# Reading a minibinder interface on a Sphingopyxis barrel domain protein

The target is a conserved barrel domain protein from Sphingopyxis sp. EG6, possibly just one domain of it. Its site is a mostly helical surface with an adjoining loop, mixing hydrophobic and charged side chains.

Target sequence: MASGEVRADVQSDGPSIEEIGDVFGLPRRGPARIVHALAQTGGEVIPDTELCALIGCSMPTLKVYTSEARTALHDLGIKGGINRERGRGYYMRRNAIPSLIQLCATARRGRGTYR

Starting minibinder, 92 residues: HATLFEVVITLLGYLGEVFREYLDSGNERAVRLYKRGHREILQAFKDWEAGKIGVEEFKRRVRKAFLEALEDYPREVVREAMRQVERIMAQA

In silico complex, binder last:
């Protein structure tokens, strides 16, 4: 047993777009994909234009989707999880990422109850 | 043993799984029914967390929320979904 299982902290098990969509009630094509993308950067800003290109939406639609995602995260206890950096884009607060991972992992474990 | 919060997260995941294709396609009625069910489950949890209701009333509200969300589903699909809901709630 290598000294405390350092590999257990590897993010290879991060939540899928599907898991995010199911847990938070977010469409996979838009808001759930945004949450996934922001979490994968580790808290770095993704520009507005890049997010619009990722999901194929207009800027006004992006604002709606990020608002929906922010509310859904808040409802499950991830407060202030999605933030805007004015003039650039959006990012996920770094300490929100472990919370997101834990919620999705909880849902994944719970699937054994009903699958 | 699962905490009631873990049970809620599992229930929400299951509801989302049941509605997955409708959420993705944007069927308006299905999205409204899903959102109502999702909101009702969360509210029942918040009321339990605040001490306003006990666990049995929480369970009753969850059952009601699922039955209402699935009102357009075939009867045998609803029966299977409710069976799974009971399995999940038994973890608490």
């Amino acid at each position: 047993m290598a000294s405390g299982e350092v590999r257990a902290d590897v993010q290879s098990d991060g939540p899928s777009i599907e898991e995010i969509g199911d847990v938070f009630g977010l469409p996979r094509r838009g808001p759930a994909r945004i949450v996934h993308a922001l979490a994968q950067t580790g808290g770095e800003v993704i520009p507005d234009t890049e997010l619009c290109a990722l999901i194929g939406c207009s800027m006004p639609t992006l604002k709606v989707y990020t608002s929906e995602a922010r509310t859904a995260l808040h409802d499950l206890g991830i407060k202030g999880g999605i933030n805007r950096e004015r003039g650039r884009g959006y990012y996920m607060r770094r300490n929100a990422i472990p919370s997101l991972i834990q919620l999705c992992a909880t849902a994944r474990r719970g699937r054994g109850t009903y699958r | 043993h699962a905490t009631l919060f873990e049970v809620v997260i599992t229930l929400l995941g299951y509801l989302g799984e049941v509605f997955r294709e409708y959420l993705d396609s944007g069927n308006e009625r299905a999205v409204r029914l899903y959102k109502r069910g999702h909101r009702e489950i969360l509210q029942a949890f918040k009321d339990w967390e605040a001490g306003k209701i006990g666990v049995e009333e929480f369970k009753r509200r969850v059952r009601k929320a699922f039955l209402e969300a699935l009102e357009d589903y075939p009867r045998e699909v609803v029966r299977e979904a409710m069976r799974q809901v009971e399995r999940i709630m038994a973890q608490a």

All structures here are computer models, and all outcomes are predictions from them rather than measurements. Substitutions always refer to the binder. Each variant is compared with the reference, the best design so far, which is initially the starting sequence.

## 1. L42N/Q84Y

L42N/Q84Y is classed as affinity-reducing in the prediction. In binder helix 2, L42 rests against target D75 and L76, whereas the polar asparagine only grazes L76. In helix 4, the new tyrosine gives up Q84's contact with target Y114 and merely brushes R109 and G110. Either loss could matter.

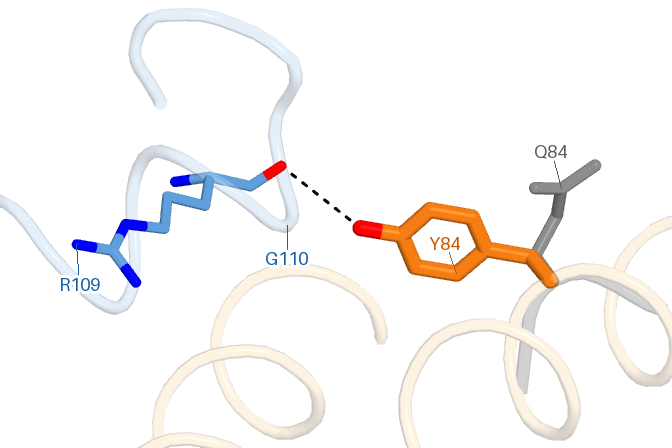
Q84Y near target R109 and G110, with the old binder laid onto the new pose, the old side chain gray, the new one orange and target residues blue. These views use one predicted model apiece and draw its polar contacts as dashes; some don't hold up in repeat predictions, and the text doesn't count them.

## 2. I9M/K46D

Predicted binding after I9M/K46D is sharply reduced. Binder I9, in helix 1, fills a patch formed by target L76, L103, T106 and A107, while K46 lies near target D75. The variant cannot be placed reliably, so explanations are guesses: flexible methionine may fit poorly, or aspartate may repel D75.

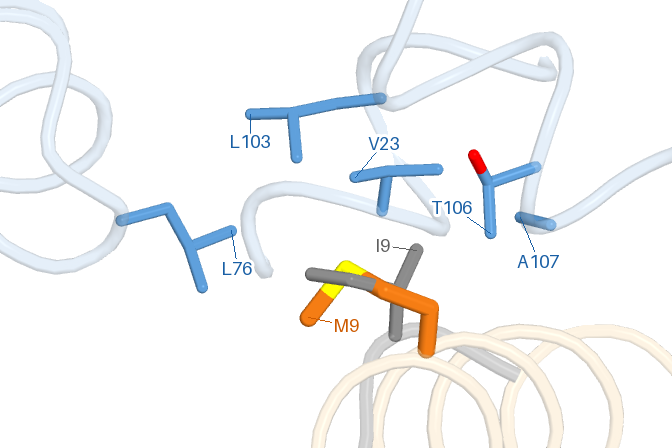
I9M with target V23, L76, L103, T106 and A107.

## 3. G13P/Y14F

Consider G13P/Y14F, which tends to worsen modelled binding. Proline adds contact with target D22 and V23, and phenylalanine stays against target Y114, so the contacts don't explain the decline. Proline lacks a backbone NH and may distort helix 1.

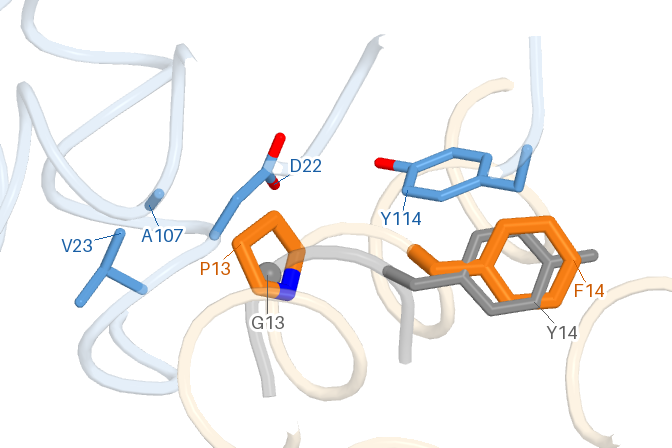
G13P/Y14F with target D22, V23, A107 and Y114.

## 4. F5T/Y14L

F5T/Y14L comes out as strongly affinity-reducing in the model. Threonine loses F5's hold on target L103, and leucine leaves target Y114, only skimming R111. Binder T10 and Q84 lose Y114 too. The smaller side chains probably cannot cover what the rings did.

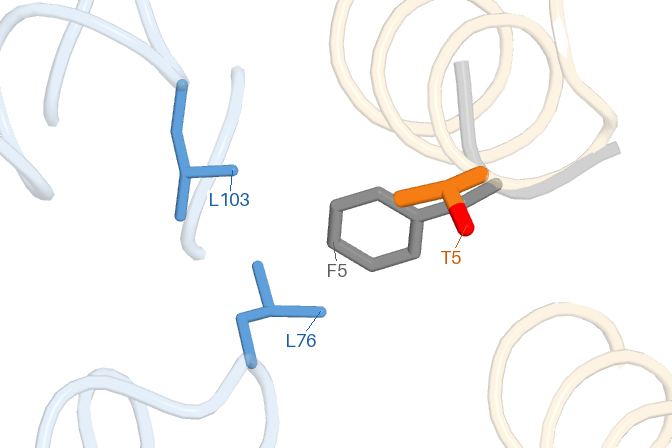
F5T with target L76 and L103.

## 5. E17R/H38G

After E17R/H38G, expected binding falls steeply. In the reference, binder E17 lies near target D22, R111 and Y114, and H38 sits against target G25. No trustworthy arrangement emerges for the variant. Arginine might repel R111, while glycine removes a side chain and could loosen helix 2.

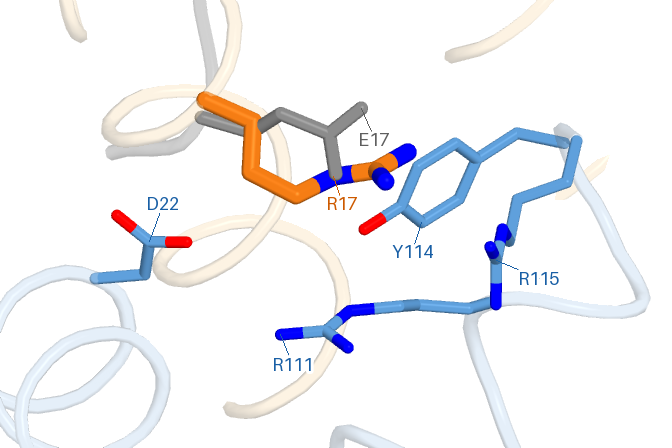
E17R laid onto the earlier design's pose, with target D22, R111, Y114 and R115.

## 6. G13Y/G16K

Take G13Y/G16K, which greatly weakens predicted binding. Tyrosine reaches target D22, V23 and A107 and hydrogen bonds to R111. Lysine forms a salt bridge with target D22 and a hydrogen bond to the G21 backbone. Binder D24 loses its salt bridge with target R28, but the contacts hardly account for such a drop. Perhaps the added bulk crowds helix 1 against the target.

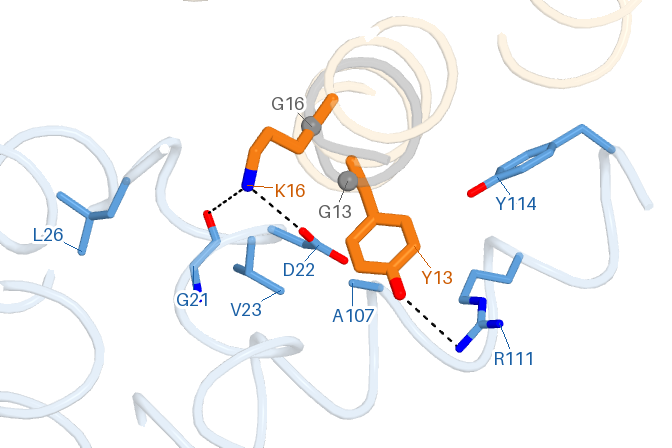
G13Y/G16K with target G21, D22, V23, A107 and R111.

## 7. E6D/Y14W

The predicted class for E6D/Y14W is affinity-reducing. Aspartate retains the contact with target T106, but tryptophan lies against target R111 instead of Y114. Binder T10 also loses Y114, and I88 and Q91 lose target T113. The larger ring may unsettle this end of the interface.

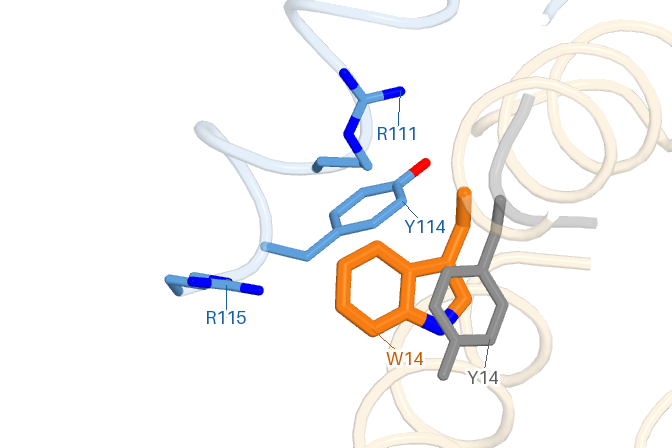
Y14W with target R111, Y114 and R115.

## 8. G16H/L23I

Computed binding after G16H/L23I is reduced. Histidine hydrogen bonds to target D22, which glycine only grazed, and the loop isoleucine picks up target P27. These gains don't explain the result, though both variants that enlarge position 16 fare worse, hinting at limited room.

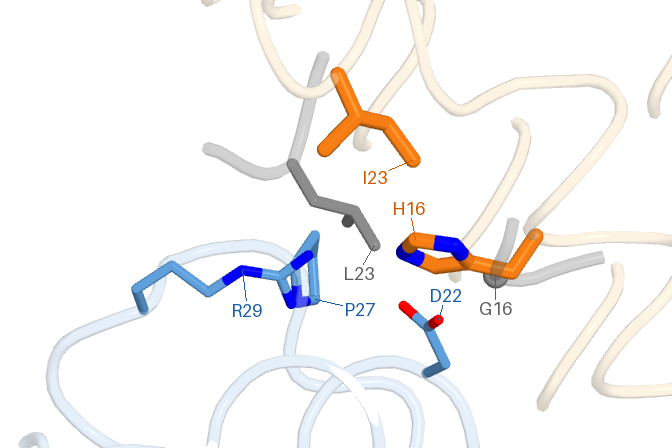
G16H/L23I with target D22, P27 and R29.

## 9. I9F/R20Y

Consider I9F/R20Y, which worsens modelled binding considerably. The model finds no dependable placement. Phenylalanine may be too bulky for I9's patch around target L103, and tyrosine cannot reproduce binder R20's salt bridge with target D22.

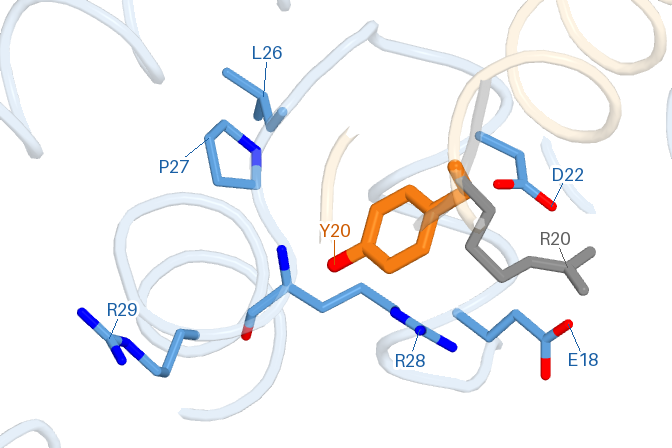
R20Y laid onto the earlier design's pose, with target E18, D22, P27 and R28.

## 10. E6T/G13Q

E6T/G13Q is classed as affinity-enhancing in the prediction. Threonine keeps the contact with target T106 while shedding a negative charge. Glutamine, neutral and flexible, hydrogen bonds to target D22 and reaches A107 and R111. Binder F19 and Y34 gain target P27, although I9 loses target L76 and D24 loses its salt bridge. Either substitution could be responsible, and both carry forward into the new reference.

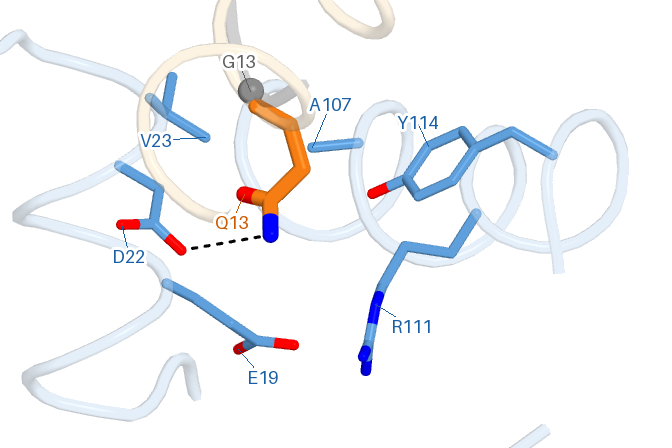
G13Q with target D22, V23, A107, R111 and Y114.

## 11. F19I/R20M

Predicted binding after F19I/R20M is much reduced. In the reference, binder F19 lies against target P27 and R20 forms salt bridges with target E18 and D22. Neither replacement holds a steady contact. Aromatic rings suit proline and arginine suits acidic residues, so both losses are plausible causes.

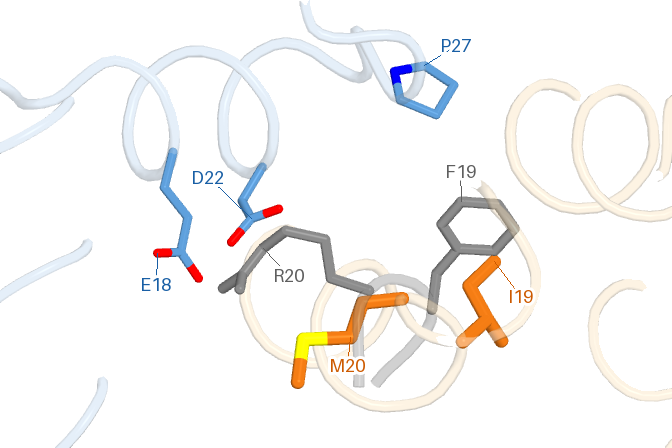
F19I/R20M with target E18, D22 and P27.

## 12. F5V/I88M

Take F5V/I88M, which markedly worsens expected binding. Methionine preserves I88's contact with target Y114, but valine falls short of target L103, and binder I9 loses L103 as well. Together with variant 4, this suggests that position 5 needs a large side chain, although neither variant changes it alone.

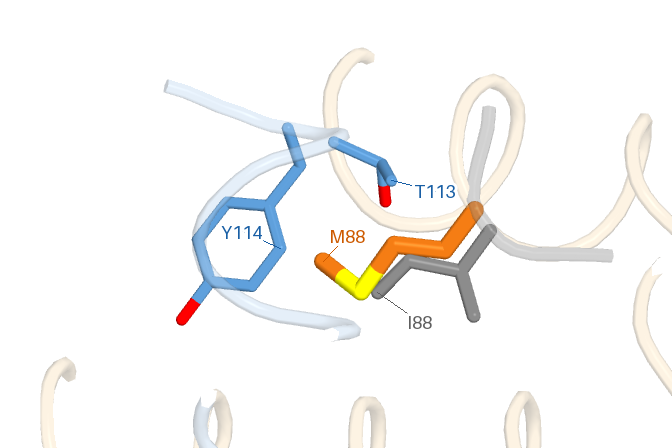
I88M with target T113 and Y114.

## 13. L12F/R87E

L12F/R87E comes out as roughly affinity-neutral in the model. Phenylalanine keeps L12's contact with target L76 and adds V23, while glutamate gives up R87's faint contact with target T113. Both positions may be tolerant, or their effects may cancel. The reference stays.

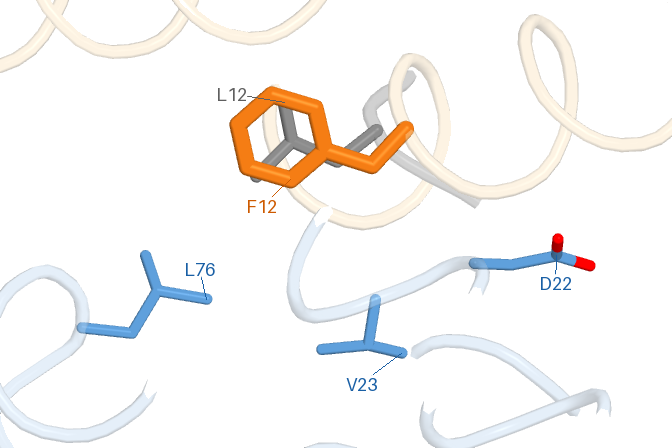
L12F with target D22, V23 and L76.

## 14. Y34F/K46A

After Y34F/K46A, computed binding is reduced. Phenylalanine still covers target G25 and P27 and adds D22. Alanine drops K46's marginal contact with target D75, and binder F19 loses P27. These changes are modest, though removing a positive charge near D75 could contribute.

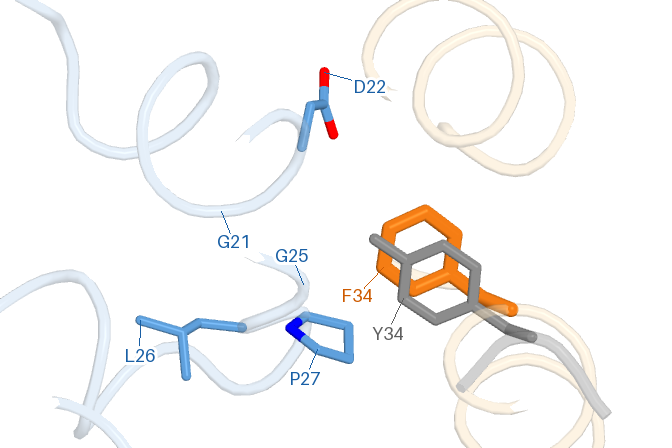
Y34F with target D22, G25, L26 and P27.

## 15. I9Y/E17Y

Consider I9Y/E17Y, which makes predicted binding far weaker. Y9 keeps target L103, T106 and A107 and adds V23 and L76. Y17, however, forfeits E17's salt bridges with target R111 and R115 and its hydrogen bond to Y114. The lost charge pairing is a likely cost, and Y9 may also overfill its patch.

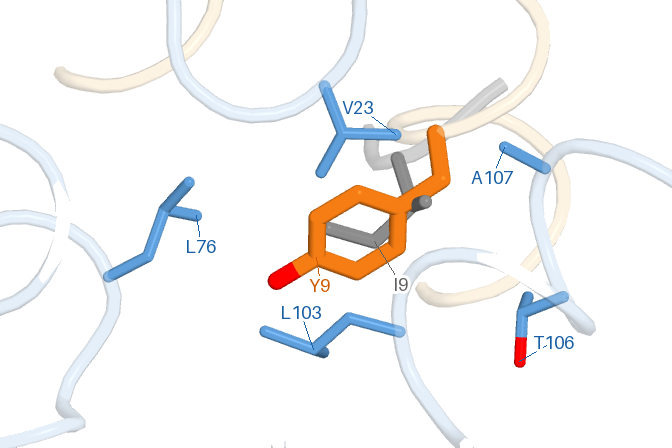
I9Y with target V23, L76, L103, T106 and A107.

## 16. Q13G/S25P

The predicted class for Q13G/S25P is affinity-enhancing. Restoring glycine removes the hydrogen bond to target D22, so that bond appears dispensable. Binder position 25 only brushes target P27 before and after, but binder V31 now rests against it. Proline may stiffen the binder's loop in a useful shape, though its effect isn't isolated. This variant becomes the reference.

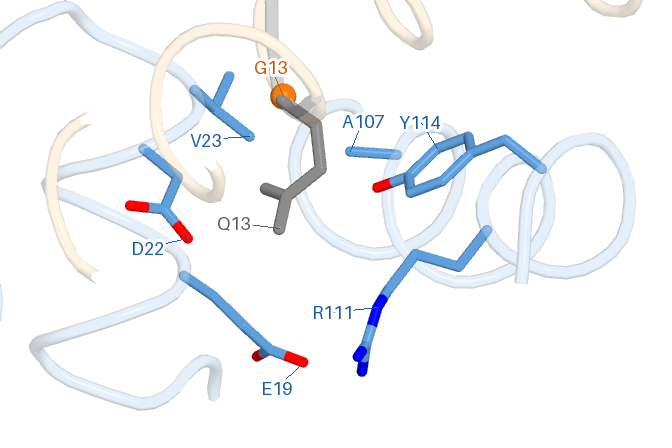
Q13G with target D22, V23, A107, R111 and Y114.

## 17. F19T/R20I

Modelled binding after F19T/R20I is reduced. Threonine loses target P27, as does binder V31. Isoleucine only grazes target E18 and cannot keep the salt bridge with D22. New hydrogen bonds from binder H38 to the backbone of target V23 and G25 apparently don't compensate.

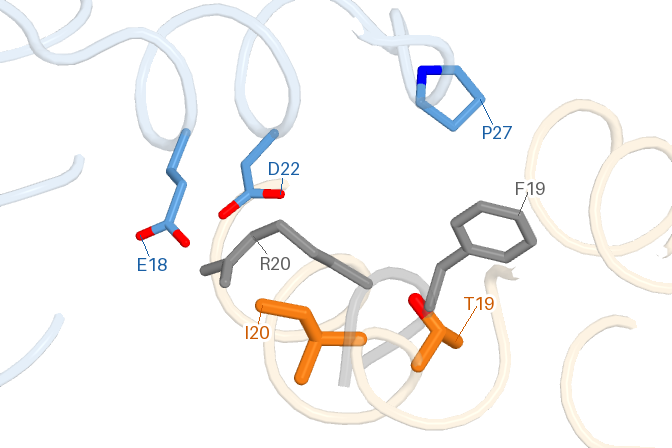
F19T/R20I with target E18, D22 and P27.

## What this target wants from a binder

The best design is variant 16, which differs from the start only by E6T/S25P. Its predicted binding is far better, and its interface is modelled with confidence.

Final sequence: HATLFTVVITLLGYLGEVFREYLDPGNERAVRLYKRGHREILQAFKDWEAGKIGVEEFKRRVRKAFLEALEDYPREVVREAMRQVERIMAQA

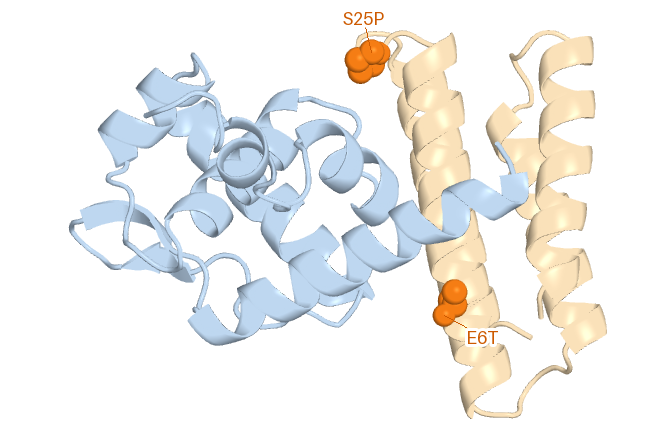
The final complex, with the target pale blue, the binder pale orange and side chains that differ from the start as orange spheres.

Because substitutions come in pairs, preferences at single positions remain inferences. Helix 1 carries much of the interface. The predictions favor an aromatic F5 against target L103, a branched aliphatic I9 against L103, T106 and A107, and a hydrophobic residue at 12 against L76. They also favor an acidic E17 beside target R111 and a basic R20 beside target D22.

Around target Y114, the preferred arrangement has binder T10, Y14 and E17 on helix 1, supported by Q84 and I88 on helix 4. Binder F19, V31 and Y34 surround target P27, H38 covers target G25, and L42 meets target D75 and L76. Threonine at 6 and proline at 25 accompany the gains.

The predictions argue against shrinking binder F5, putting rings at 9, replacing Y14, or removing the charges at 17 and 20. Glycine looks safest at 13 and 16, although glutamine is accommodated at 13. Extra contacts alone are a poor guide, since several variants add them and still lose predicted affinity.